Substitutions in a minibinder against a Bacteroidales Fic-like domain

The target is the Filamentation induced by cAMP protein Fic-like C-terminal domain-containing protein from Bacteroidales.

Target sequence: MIFLMSEDYMTMNEIMSNMGFKHCTSFRENYFLPALENGAIKPLYPEQPNHPKQKYRLTESAIAWKKNNSAHSKE

Starting minibinder: MSLRRYRRYKRDAEEAYETVRKSKSRRLRRQARRLIRQLRKLSARPSAEEKREAFFIALYMIRLRAEARRN

Folding the sequences together gives this model.
Amino acid sequence: MIFLMSEDYMTMNEIMSNMGFKHCTSFRENYFLPALENGAIKPLYPEQPNHPKQKYRLTESAIAWKKNNSAHSKE
Amino acid sequence: MSLRRYRRYKRDAEEAYETVRKSKSRRLRRQARRLIRQLRKLSARPSAEEKREAFFIALYMIRLRAEARRN
């Protein structure tokens, strides 16, 4: 199963590739950074934003949104 | 989130839907249909919650498109 973000941590480039984005700048500005701002993803090392091994995963609120919209019919 | 970004997410979601709606997978088509109906209910003058919803719908629809393209 290919989800944008599983419960596993992934680098930004891994997420971009799995989502099928071709342009790093566009993906980063329009989806990746907003996902951090909206609380959809969280960093593995939150106290070190520029950690050289930084990775990201879905948050609980994003998992709940996905569950509500992918598994359950709404109306 | 700006109104410009909200409109971009709606546009990106509609674009991705055009691919997913042609998928051979009934599951993917059903999921995409539910998402696009939610998207089309969103106001032209959205609340903050509707702006967030547009972002998540676009994100998830793009994921469905990636899944539909994988052979």

All structures and binding outcomes here are computed predictions, not measurements.

1. Judged against the starting design, our initial template, R5->M is predicted to leave binding about the same. The binder's arginine in helix 1 hydrogen-bonds to the backbone of target E29, whereas methionine rests against target N30. That hydrogen bond seems replaceable, but the template stays as it is.

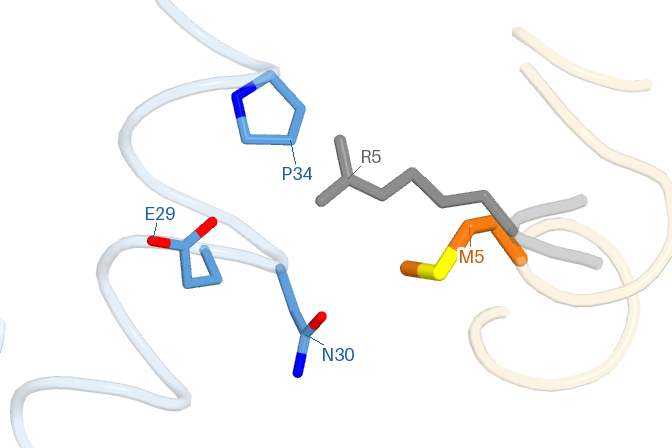
R5->M beside target E29, N30 and P34, with the old side chain gray, the new one orange and target residues blue. In every panel, a dashed line is a polar contact in that particular model; the text follows the consensus of the predictions, so the two can differ.

2. In silico, F56->S should not appreciably alter affinity. The phenylalanine in binder helix 3 lies against target A40 and W65. Serine makes no lasting contact and the binder shifts, perhaps compensating for the missing ring. The template keeps F56.

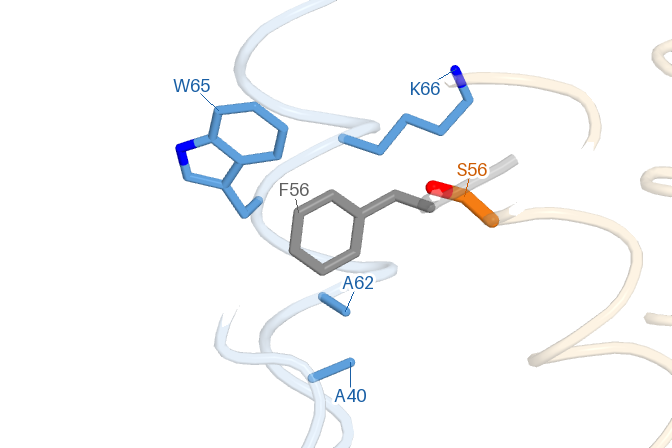
F56->S with target A40, A62, W65 and K66.

3. When R5->H and R52->P are applied, binding is expected to weaken. Binder R5 bonds to the target's E29 backbone and R52 only grazes target N38, but the variant cannot be placed reliably. Since methionine is tolerated at 5, I suspect proline disturbs helix 3, though neither substitution is tested alone.

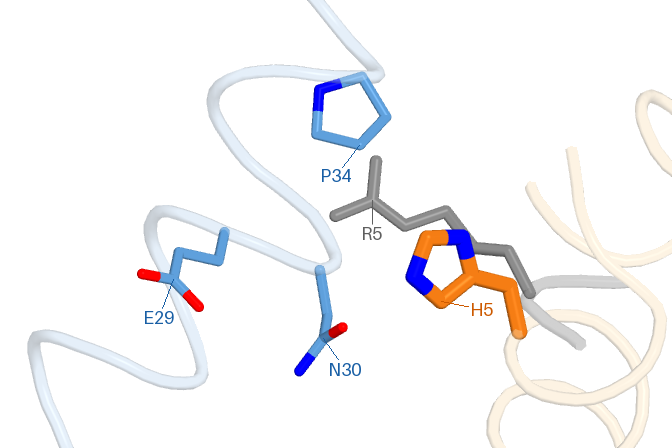
R5->H with target E29, N30 and P34.

4. For F55->Q, the predicted outcome is a large loss of affinity. This helix 3 ring sits among target Y31, P34, A35 and N38, and with glutamine no dependable binding arrangement emerges. A flexible, polar amide is probably a poor match for that largely nonpolar patch.

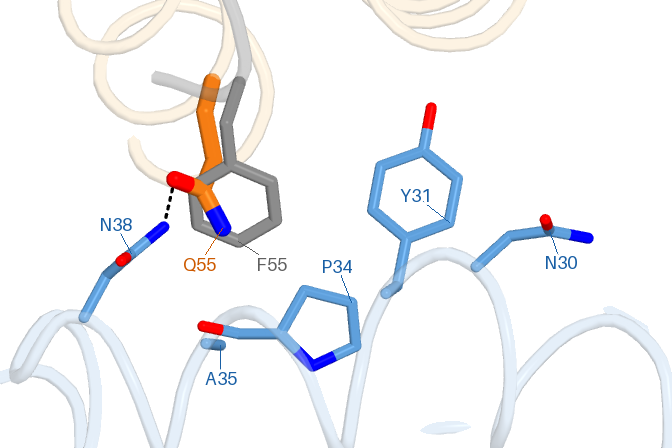
F55->Q with target N30, Y31, P34, A35 and N38.

5. Compared with the template, Y9->L gives diminished predicted binding. The helix 1 tyrosine lies against target N30 and Y31 and hydrogen-bonds to the N30 backbone. With leucine, the binder's position becomes uncertain. Leucine has neither the flat ring nor the hydroxyl, and either could matter.

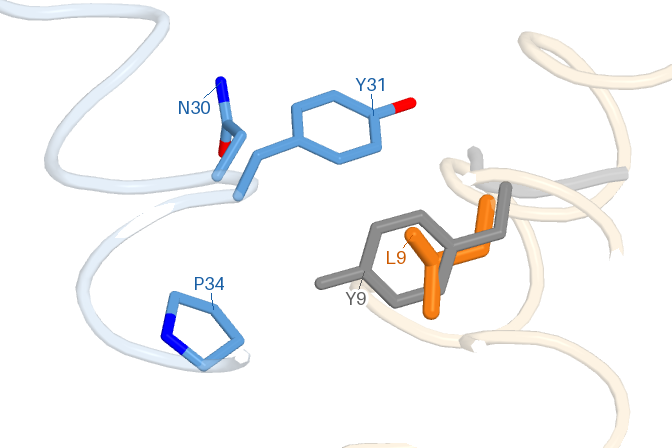
Y9->L with target N30, Y31 and P34.

6. In the model, Q31->H should leave affinity roughly where it is. This glutamine in binder helix 2 has no consistent partner, while histidine reaches target I2. The added contact apparently contributes little and is not carried forward.

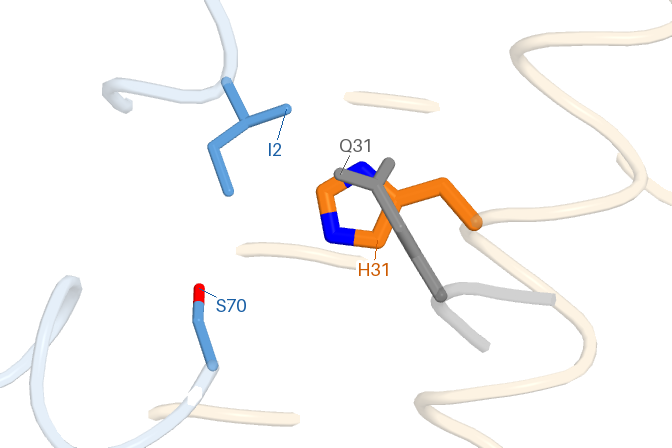
Q31->H with target I2 and S70.

7. With I57->M and E67->R in helix 3, binding should persist about unchanged. Methionine leans on target W65 just as isoleucine does, plausibly because both are nonpolar. Arginine only brushes target I2, where glutamate has no stable contact, and binder R63 loses target L4. The template stays.

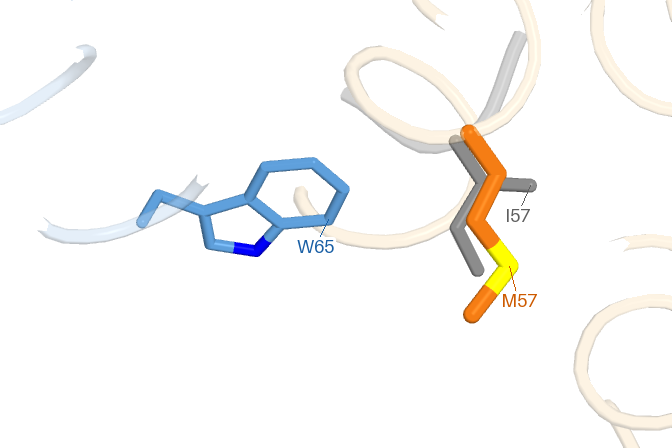
I57->M beside target W65.

8. For L35->D with A66->P, the prediction is a loss of affinity. In binder helix 2, aspartate trades leucine's faint contact with target W65 and N69 for a salt bridge to target K66. In helix 3, alanine's packing against target M19 gives way to proline skimming N18 and M19. The binder shifts, and its R63 leaves target L4. Helix strain from proline may outweigh the salt bridge, but the effects cannot be separated.

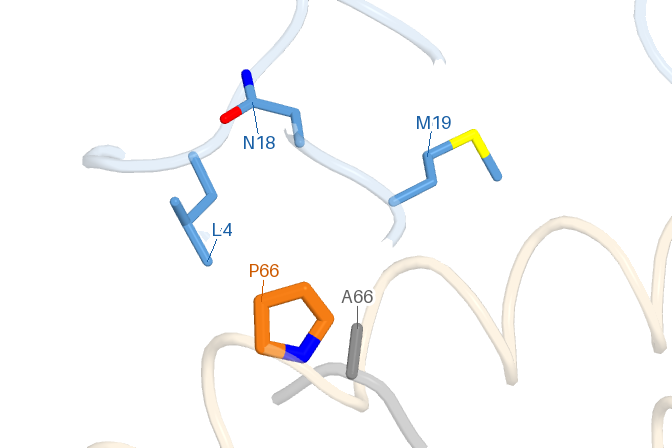
A66->P with target L4, N18 and M19.

9. Against the template, Q38->N with I62->A is predicted to reduce binding. Either amide at position 38 in binder helix 2 merely grazes target N69. In helix 3, isoleucine nestles against target M19, F21 and Y31, while alanine retains only F21. An underfilled hydrophobic patch is the likelier cause, despite a new hydrogen bond from binder E53 to target W65.

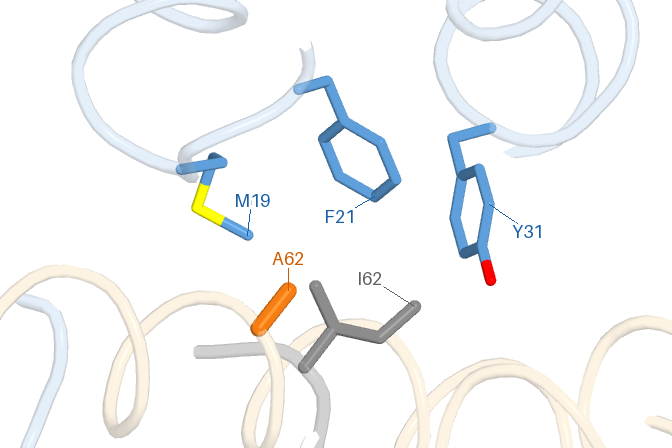
I62->A with target M19, F21 and Y31.

10. In silico, Q38->S with F56->V should lower affinity. Serine gives up the light touch on target N69, and valine keeps target W65 but loses A40. The binder moves, pulling its Y60 off target K66 and its R63 off target L4. Because serine at 56 is tolerated, losing the ring is not a sufficient explanation, and the cause remains unclear.

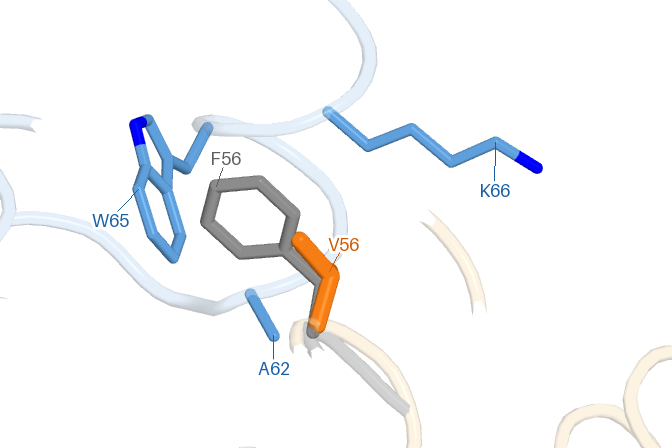
F56->V with target A62, W65 and K66, the old binder overlaid on the new pose.

11. When Y9->I and L59->I are applied, binding should weaken sharply. Binder Y9 engages target N30 and Y31, and L59 in helix 3 contacts target L4 and M19, but the variant has no trustworthy docked arrangement. Losing the tyrosine fits trial 5. Isoleucines, which branch near the backbone and suit helices less well than leucine, may add to the cost.

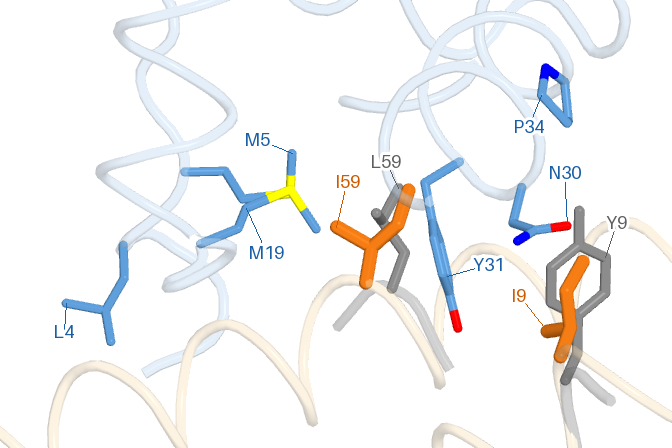
L59->I and Y9->I with target L4, M5, M19, N30, Y31 and P34.

12. For Q31->E with Y60->F, the predicted outcome is a large gain of affinity. Binder position 31 goes from having no partner to a salt bridge with target K66. In helix 3, phenylalanine keeps tyrosine's contacts with target W65 and K66 and exchanges F3 for A62. Helix 2 also engages, with binder R34 bonding to the target's S70 backbone and L35 meeting target W65, although binder R63 loses target L4. Charge pairing and removing a hydroxyl from a nonpolar surface could both help. The pair becomes the new template.

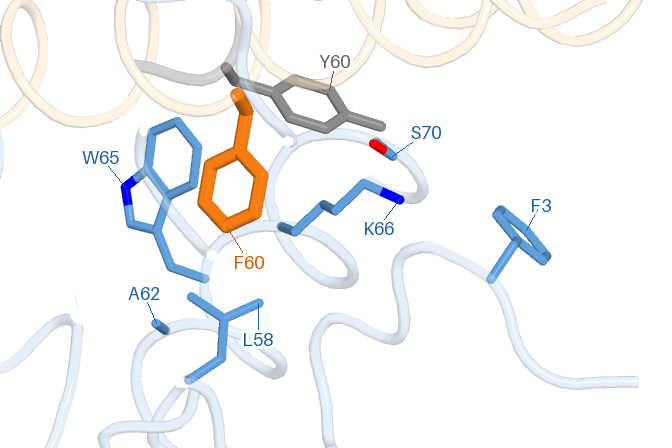
Y60->F with target F3, L58, A62, W65, K66 and S70.

13. Judged against this template, R63->A confers improved predicted binding. The helix 3 arginine hydrogen-bonds to target S6 and lies on M19, whereas alanine sits against target L4. Binder L59 and F60 now reach L4 too, and binder A66 meets target I2, though F60 loses target A62 and R70 loses its packing on target N18. Removing a long, charged side chain seems to let these nonpolar surfaces close together. A63 joins the template.

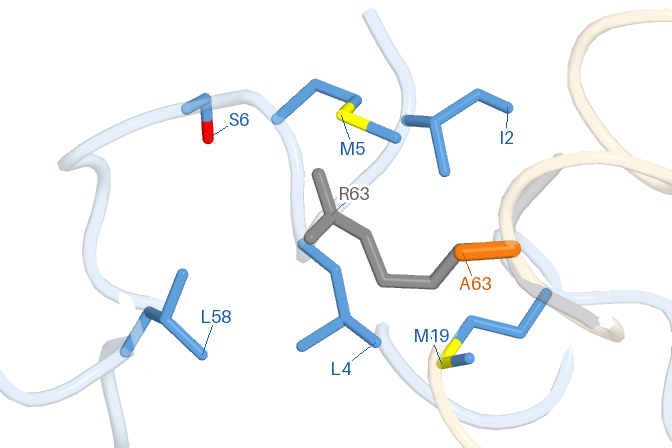
R63->A with target I2, L4, M5, S6, M19 and L58.

14. In the model, D12->V with A66->M should lower affinity. Valine in helix 1 cannot make aspartate's hydrogen bond to target Y31 and hardly reaches it. Methionine keeps target M19 but swaps I2 for G20. Binder R52 gains target N38, while R8, F56 and A58 lose target N30, N38 and Y31, respectively. The missing bond, the extra bulk or both could be responsible.

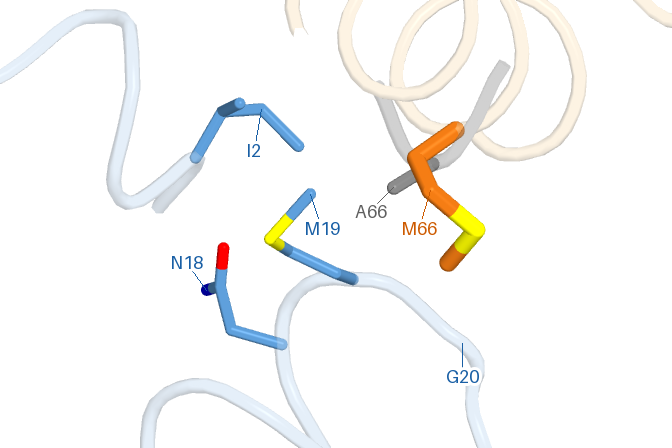
A66->M with target I2, N18, M19 and G20.

15. With Q38->T and I62->V, binding is expected to hold about steady. Threonine preserves the hydrogen bond that binder Q38 now makes to target N69. Valine keeps target M19 and F21 while releasing Y31, apparently retaining enough hydrophobic contact. Binder F60 regains target A62, but other contacts lapse, including the bond from binder R34 to target S70. The template is unchanged.

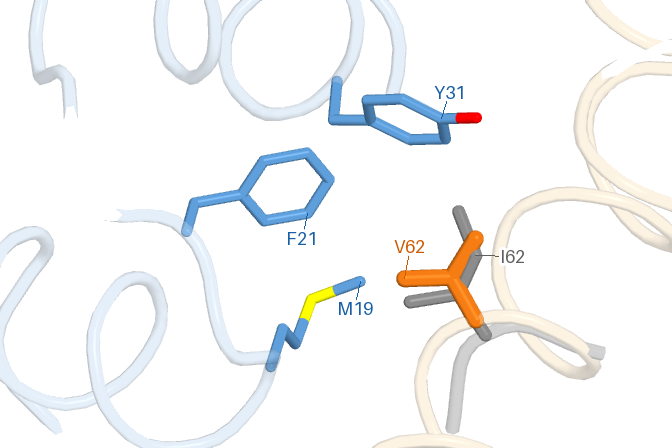
I62->V with target M19, F21 and Y31.

16. For E31->Q with I62->L, the prediction is a loss of affinity. Binder E31, by now only grazing target K66, reverts to a neutral amide that brushes target S70. Leucine keeps target F21 and Y31 but misses M19, and binder A66 and R70 both lose target I2. Alanine at 62 also misses M19 while valine keeps it, suggesting that this contact matters, though the lost charge may contribute.

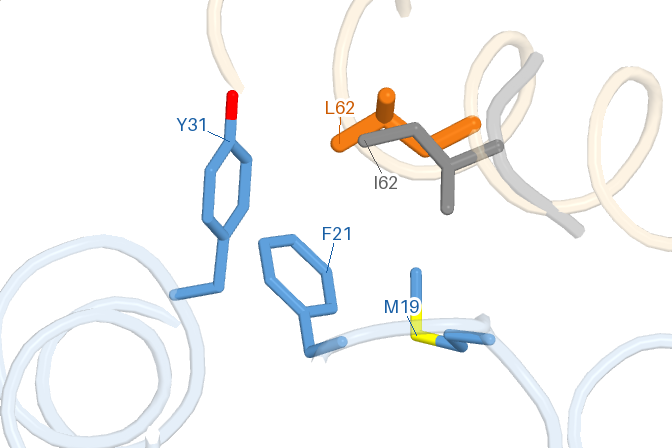
I62->L with target M19, F21 and Y31.

The best design comes from trial 13 and carries Q31->E, Y60->F and R63->A. It is predicted to bind far better than the start, with a confidently modelled interface.

Final minibinder: MSLRRYRRYKRDAEEAYETVRKSKSRRLRREARRLIRQLRKLSARPSAEEKREAFFIALFMIALRAEARRN

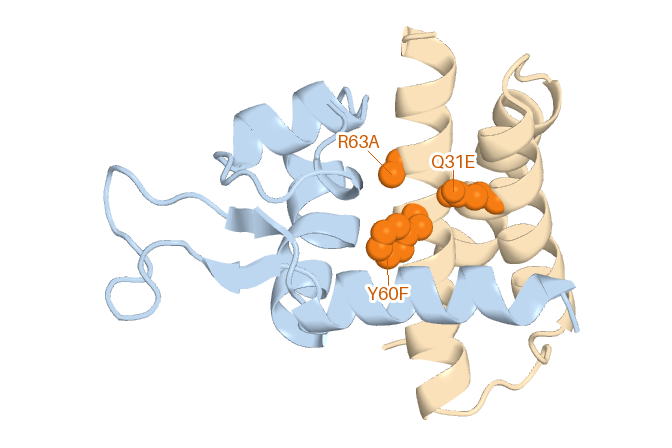
The final complex, with the target pale blue, the binder pale orange and the substituted side chains as orange spheres.

The predictions favor a largely nonpolar face on binder helix 3. Its clearest needs are an aromatic F55 against target Y31 and P34, and a small A63 that lets L59 and F60 approach target L4. Less certainly, because these positions change alongside others, they favor isoleucine or valine at 62 against target M19 and F21, and alanine at 66.

On helix 1, the predictions favor Y9 beside target N30 and Y31, and possibly D12 as a hydrogen-bond partner for that target tyrosine. Around target W65 and K66, they favor the binder's acidic E31 and nonpolar F60 as a pair. Binder positions 5, 38, 56 and 57 tolerate some substitutions.

The changes to avoid, on these predictions, are glutamine at 55, aliphatic replacements for Y9, arginine at 63 and probably proline within helix 3.